User: How does a small helical binder grip a site made mostly of loops, where aromatic rings and prolines lie among acidic side chains and exposed backbone? The target is a DUF6194 domain-containing protein, possibly just one domain of it, and the binder is a 65-residue minibinder.

Target sequence: MTIAEIITMLQELDGTLVWRPGPGDGSPEIAWGDVFCYYAPDQVVPATGQPFATIVVKDYPGDDRSRLDRPDTFRVNVAAGRQEFIDRLGRQPRDAEPPGTDPSRSDTVMAHPVYGELGWLAVVNPGRRTEADVRALIRKAHSSARNRWQRRTVPRH

Starting binder: MSLVKLAERVVEKLKGKGEPLDKHGEELEEYLKKDPEKMKKKIPRMIAALQEIYPKDIDEVIRES

A model of the two together, with the target as the first chain:
Amino acid sequence: MTIAEIITMLQELDGTLVWRPGPGDGSPEIAWGDVFCYYAPDQVVPATGQPFATIVVKDYPGDDRSRLDRPDTFRVNVAAGRQEFIDRLGRQPRDAEPPGTDPSRSDTVMAHPVYGELGWLAVVNPGRRTEADVRALIRKAHSSARNRWQRRTVPRH
Amino acid sequence: MSLVKLAERVVEKLKGKGEPLDKHGEELEEYLKKDPEKMKKKIPRMIAALQEIYPKDIDEVIRES
């Protein structure tokens, strides 16, 4: 999968805001080139809301185990939630990482190297093995974000 | 909590931690000084991006608020 293909899929999801930080928009330069996707029907980037998916194209301080500074390397991150994390990895988000875990491995559904304990999953350079999984994870994370938004902002019947 | 108050707390958390966090804190502080109405769109974008990049520093500020 390419970044462009993932962005196209994200843009088709109801109520999403696909924000691509860049010069002049107020974002810090270190974020430029990344992709942040929110359930935000008003199309406003929330200061306190979390995205349900991101695409990161470079290593950050404290998040460099995926070795994203390699050529043509990116990581898709998905707010999968506790149950989906367990279903995919066979362990609790706060359980210790298995020995020999390599967060830089491509085309593999893995715990997010930093946010895994909060139920985030990640895939470096999704390919044939994980394309279907990435699409399914993103659709489910979108549905969960929409449900959470609706419960917060819409009065009960 | 108001956007301005949140941004002030984020500035406090970042300043004094060394680069690059000091630079980010200075940039956000500058947004607060210019014109709150003009910076109303930029402040949330700065905070949202910093929250994703420096979660240990920013998530705690949000949670404490």

Reply: It has to cover nonpolar surface without stranding polar groups away from water or hydrogen-bond partners. All the structures and outcomes here are predicted, and none is measured. Each step is compared with the baseline, the best design so far.

User: What does the binder substitution Y54W do?

Reply: It is expected to reduce affinity sharply. The binder's Tyr54 sits in a loop and rests against target Pro61. With tryptophan there is no reliable binding pose, so it is only a guess that the larger ring fails to fit.

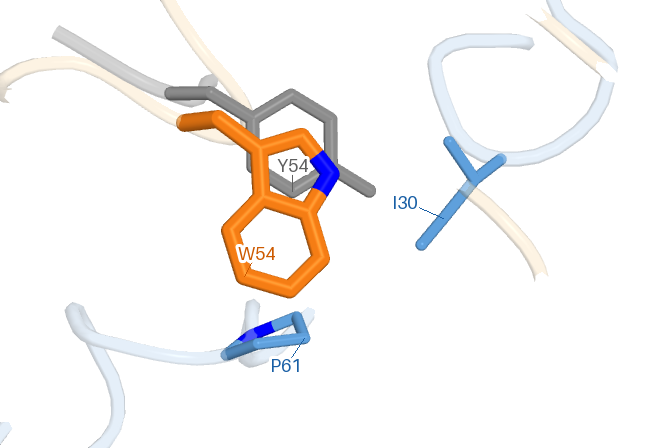
Y54W with target Ile30 and Pro61, showing the old side chain in gray, the new one in orange and target residues in blue. Only one of the repeated predictions is pictured each time, with dashes for its possible hydrogen bonds; the text follows the consensus of the predictions, so the two can differ.

User: What about R45M together with A49R?

Reply: The pair comes out far behind in the prediction. In binder helix 3, Arg45 lies against target Trp19, Asp25 and Val45 and hydrogen-bonds to the Asp25 backbone, while Ala49 meets target Trp19 and Pro28. The variant cannot be placed with confidence. A lost bond or crowding at position 49 could be responsible, but this step cannot separate them.

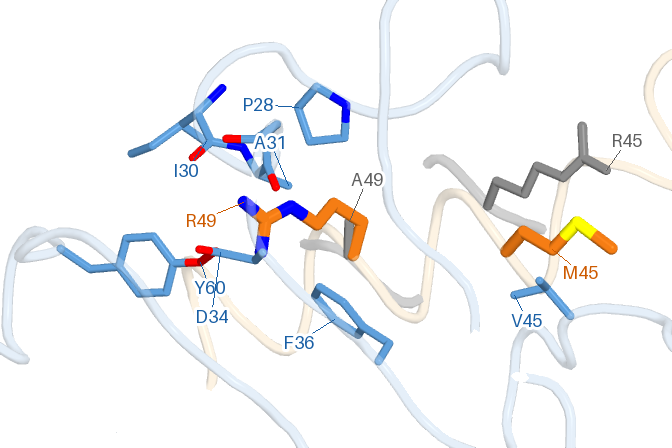
R45M and A49R laid onto the earlier design's pose, with target residues including Pro28, Asp34, Phe36 and Val45.

User: And R45K on its own?

Reply: Predicted affinity falls. Lysine keeps the charge and still touches target Trp19, Asp25 and Val45, but the hydrogen bond to the Asp25 backbone disappears, and contacts shift further along the helix. Positive charge alone seems insufficient, with arginine's longer reach and guanidinium group better suited to that backbone.

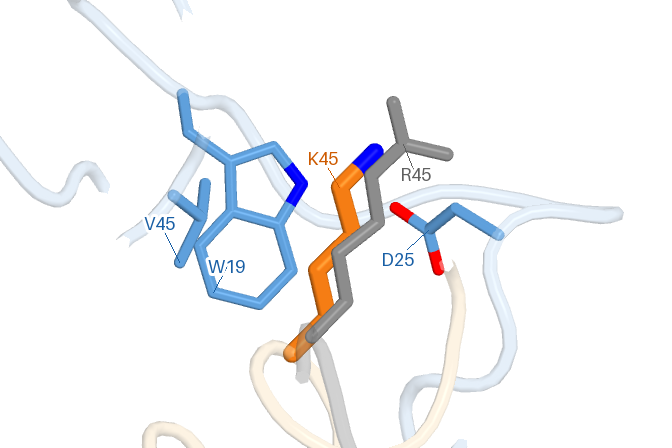
R45K with target Trp19, Asp25 and Val45.

User: How does E52D fare?

Reply: It falls well behind the baseline in the prediction. Glu52, in binder helix 3, contacts target Phe36 and Pro51, and its backbone hydrogen-bonds to target Tyr115. The shorter aspartate keeps only Phe36 and brings its carboxylate near target Asp34, where the like charges probably repel.

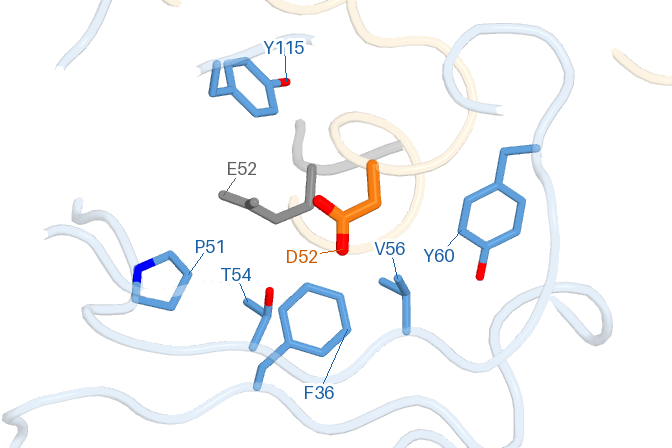
E52D with target residues including Phe36, Pro51 and Tyr115.

User: What happens with E52L?

Reply: Leucine is expected to reduce affinity, though less severely. It settles against target Phe36, Val56 and Tyr60, but the backbone bond to target Tyr115 goes, as does the contact between binder Tyr54 and target Pro61. The added nonpolar contact apparently does not repay what is disturbed around it.

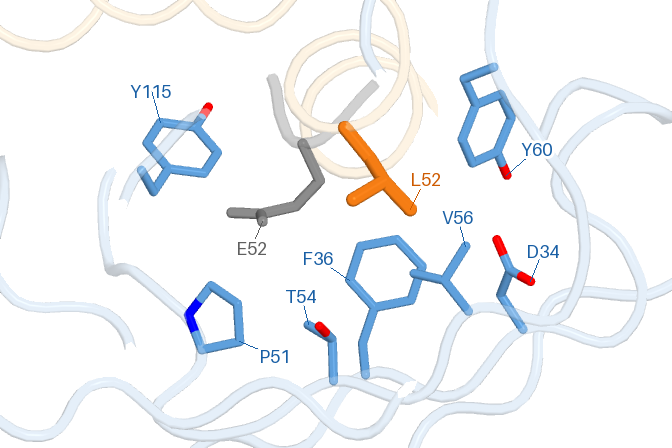
E52L with target residues including Phe36, Val56, Tyr60 and Tyr115.

User: What does L6S do in binder helix 1?

Reply: A large loss of affinity is predicted. Binder Leu6 only grazes target Ala47 and Thr48, and serine makes no lasting target contact. The backbone bond from binder Glu52 to target Tyr115 is also lost. Leucine may help hold the binder's helices in place, a job a small polar residue would do poorly.

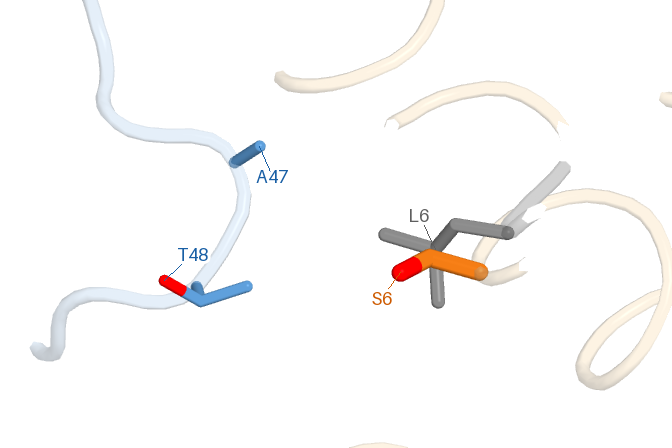
L6S with target Ala47 and Thr48.

User: And K42N?

Reply: This comes out far behind in the prediction. Lys42, in binder helix 3, lies against target Gly26, and the asparagine variant has no dependable pose. Lysine's length and charge may suit a loop that includes target Asp25, and asparagine is a poorer helix former, but both explanations are inferences.

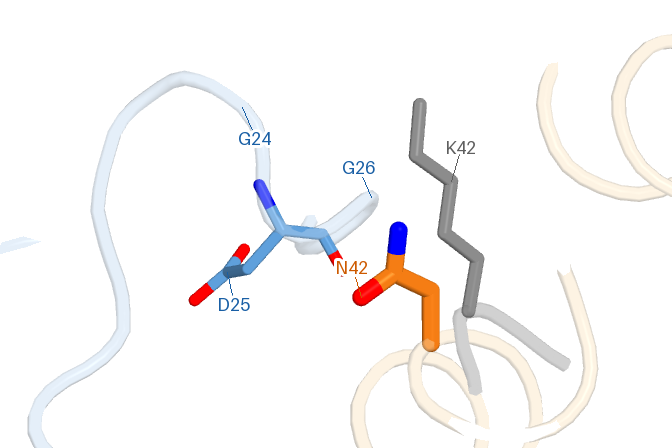
K42N with target Gly24, Asp25 and Gly26.

User: What is the effect of Q51R?

Reply: It is expected to enhance affinity, and it enters the baseline. Gln51, in binder helix 3, bonds to target Tyr115 through its own backbone. Arginine instead hydrogen-bonds to the backbone of target Thr48 and lies along target Gln50. Target Tyr115 also loses its bond to binder Glu52 but gains one from binder Asp59, while binder Pro55 meets target Val114. A long hydrogen-bond donor seems well matched to this loop's backbone.

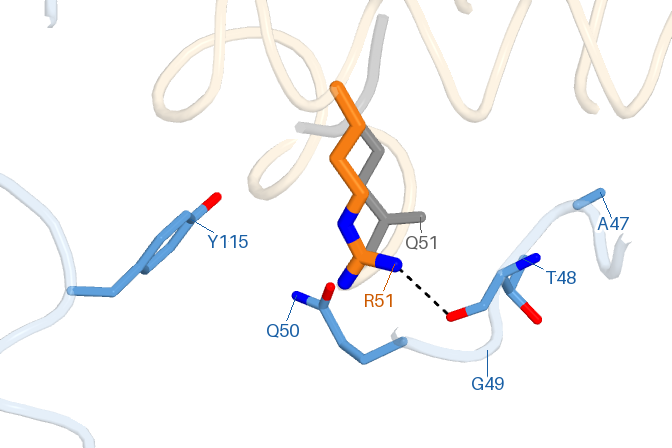
Q51R with target residues including Thr48, Gln50 and Tyr115.

User: How does L3I compare with that baseline?

Reply: The prediction puts it far behind. Leu3, in binder helix 1, just brushes target Ala47, and isoleucine makes fuller contact there, so the contacts do not explain the loss. Isoleucine's branching near the backbone may suit this helix less well.

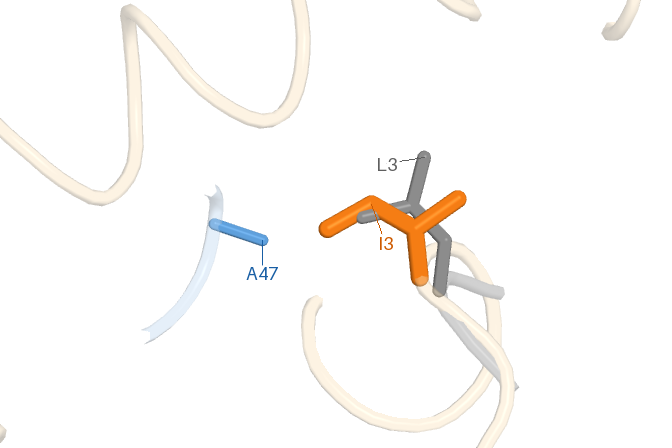
L3I with target Ala47.

User: And the same exchange in binder helix 2, L32I?

Reply: It is expected to reduce affinity. Neither side chain has a persistent contact with the target, so any cause is probably indirect, perhaps altered packing within the binder.

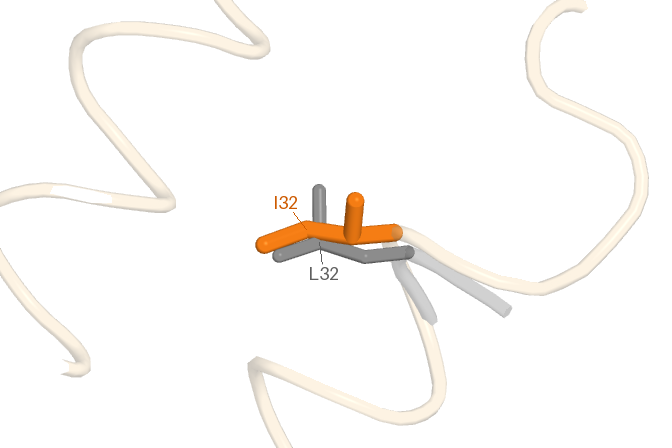
L32I, with no target residue close enough to be drawn.

User: What about L21Q?

Reply: It comes out ahead in the prediction and joins Q51R in the baseline. Position 21 is also in binder helix 2, and neither leucine nor glutamine steadily touches the target. The interface contacts offer no explanation for the gain.

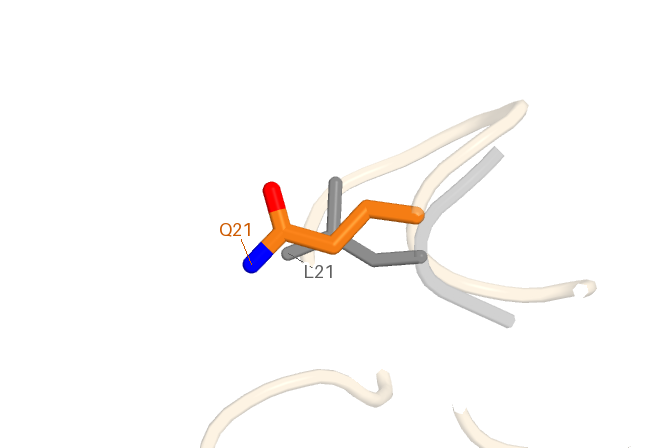
L21Q, with no target residue close enough to be drawn.

User: What does reversing a charge with D59K do?

Reply: It is expected to reduce affinity greatly. Asp59, in binder helix 4, touches target Tyr115 and hydrogen-bonds to it. Lysine gives up that bond while contacting target Tyr115, Glu117 and Leu118 and forming a salt bridge with Glu117. Meanwhile, binder Arg45 and Arg51 lose their bonds to the target backbone, and binder Ile62 leaves target Thr48. The new salt bridge appears to come at the expense of more valuable interactions.

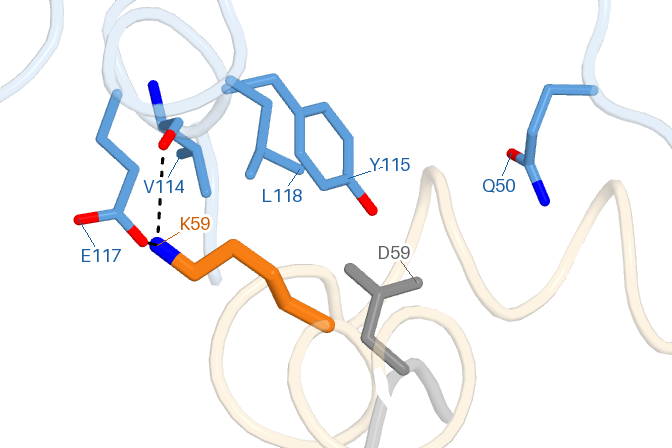
D59K with target residues including Tyr115, Glu117 and Leu118.

User: Back at position 52, how does E52I do?

Reply: It trails by a wide margin in the prediction. In the current baseline, binder Glu52 rests on target Phe36, Val56 and Tyr60, close to the like charge of target Asp63. Isoleucine removes that charge but loses Val56, and binder Tyr54 parts from target Pro61. Together with the leucine result, this suggests that branched nonpolar side chains fit poorly here.

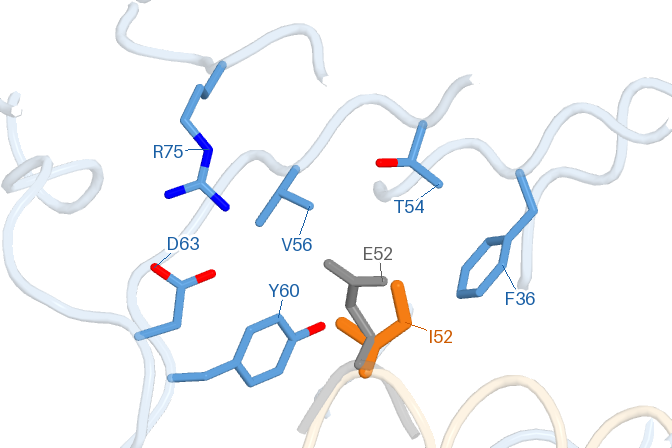
E52I with target residues including Phe36, Val56, Tyr60 and Asp63.

User: And L3H?

Reply: Histidine is predicted to reduce affinity. Like leucine, it only skims target Ala47, though elsewhere binder Tyr54 loses target Pro61. The local contacts explain little. Since isoleucine also loses here, leucine's shape may matter to the binder's own structure.

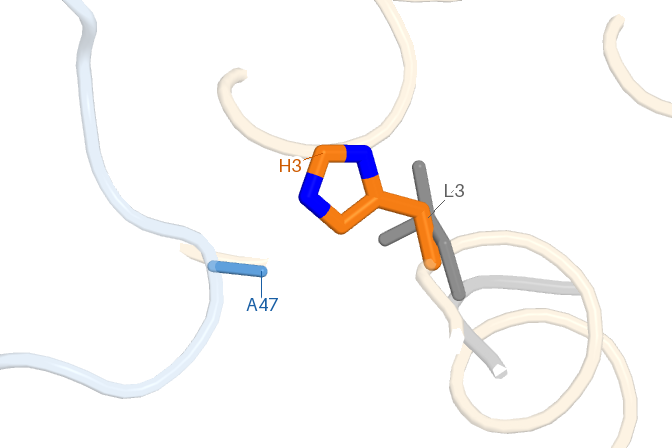
L3H with target Ala47.

User: What happens when P20S and E52Q are combined?

Reply: Together they are expected to enhance affinity, and both are carried forward. Position 20, in binder helix 2, has no steady target contact before or after. Binder Gln52 stays against target Phe36 and Tyr60 without placing a negative charge near target Asp63, although it loses Val56 and binder Tyr54 loses target Pro61. Glutamine may relieve repulsion while keeping glutamate's length and polarity, but neither substitution is tested alone, so neither can take the credit.

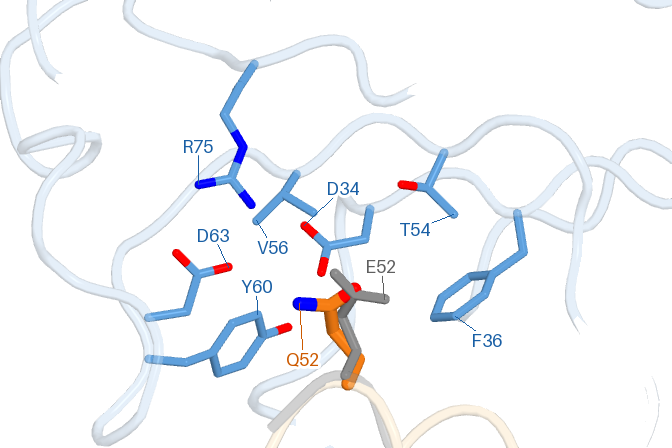
E52Q with target residues including Phe36, Tyr60 and Asp63.

User: How about L6R with R51L?

Reply: This step lands far behind in the prediction. Binder Arg6 gains a hydrogen bond to the backbone of target Ala47, which leucine only grazes. Binder Leu51, however, gives up arginine's hold on target Thr48 and Gln50, and its backbone bonds to target Tyr115. Binder Asp59 loses Tyr115, and binder Ile62 shifts from Thr48 to Tyr115. Either substitution could contribute to the loss.

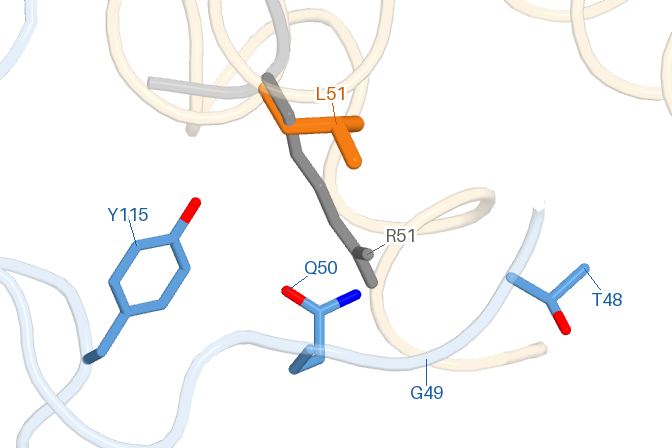
R51L with target Thr48, Gly49, Gln50 and Tyr115.

User: What does I62T do?

Reply: Expected affinity drops steeply. Ile62, in binder helix 4, sits against target Thr48, whereas the smaller, more polar threonine scarcely reaches target Ala47 and Thr48. Binder Glu64 picks up contact with Thr48 and a salt bridge to target Arg152, but these apparently cannot replace isoleucine's nonpolar bulk.

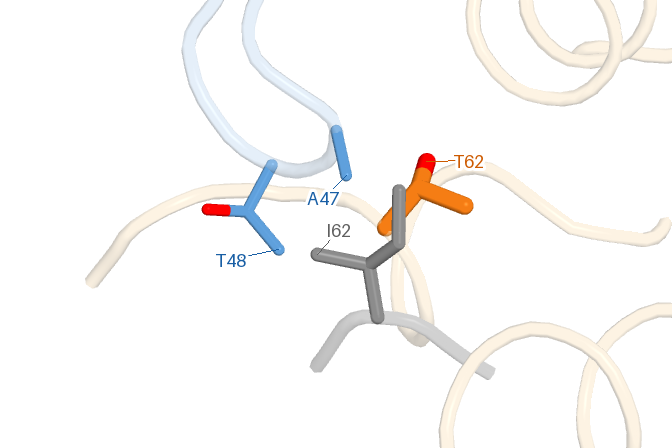
I62T with target Ala47 and Thr48.

User: And R51I?

Reply: It is expected to reduce affinity substantially. Isoleucine's side chain cannot donate arginine's hydrogen bond to the target Thr48 backbone, and contact with target Gln50 goes too. Its own backbone bonds to target Tyr115, while binder Asp59 loses Tyr115 and binder Ile62 loses Thr48. This echoes R51L without a second substitution, suggesting that Arg51 also helps seat helix 4.

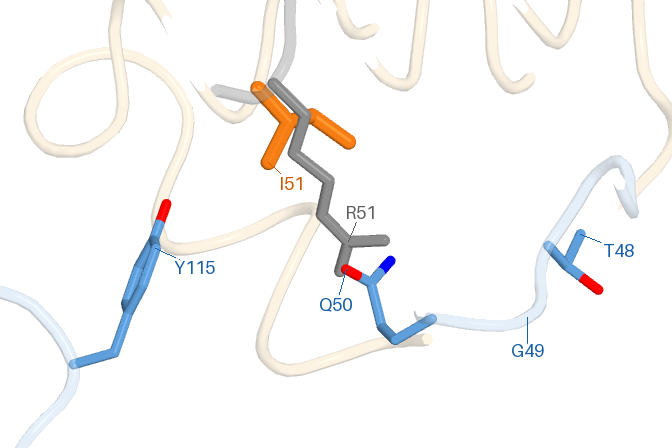
R51I with target Thr48, Gly49, Gln50 and Tyr115.

User: Which design is best overall?

Reply: The one carrying P20S, L21Q, Q51R and E52Q. It comes out far ahead of the starting binder in the prediction, and its interface is modelled with confidence.

Final binder: MSLVKLAERVVEKLKGKGESQDKHGEELEEYLKKDPEKMKKKIPRMIAALRQIYPKDIDEVIRES

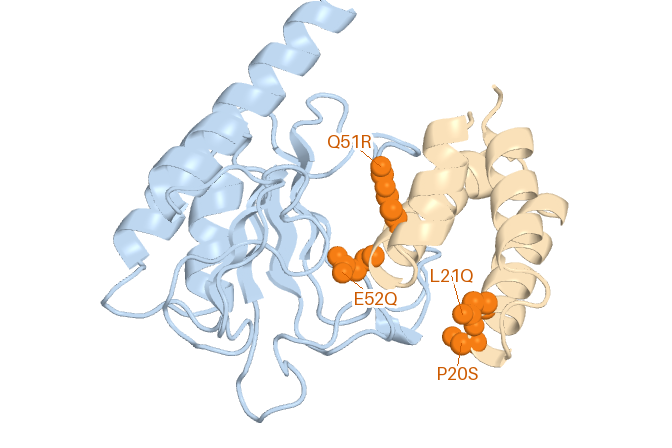
The whole final complex, with the target in pale blue, the binder in pale orange and the side chains that differ from the start as orange spheres.

User: So what does this target want from a binder?

Reply: The predictions favor an interface carried by binder helices 3 and 4, with arginines at 45 and 51 bonding to the loop backbone at target Asp25 and Thr48. They also favor aspartate at 59 to hydrogen-bond with target Tyr115, isoleucine at 62 against target Thr48, and lysine at 42 beside target Asp25 and Gly26. At 52, a long polar side chain appears to suit target Phe36 and Tyr60, with glutamine preferred in the company of P20S.

Nonpolar contacts fill out the site. Binder Pro44 meets target Ala47, Met46 and Ala49 cover target Pro28, Ile53 meets target Ile30, Tyr60 and Pro61, and Pro55 touches target Val114. Binder Tyr31 adds a bond to the target Gly26 backbone. None of these positions is varied alone, so their preferences are less certain.

The predictions disfavor branched nonpolar residues at binder positions 51 and 52, aspartate at 52, tryptophan at 54, and new salt bridges gained at the cost of existing contacts. They also favor keeping the binder's leucines at 3, 6 and 32, even though these touch the target little or not at all.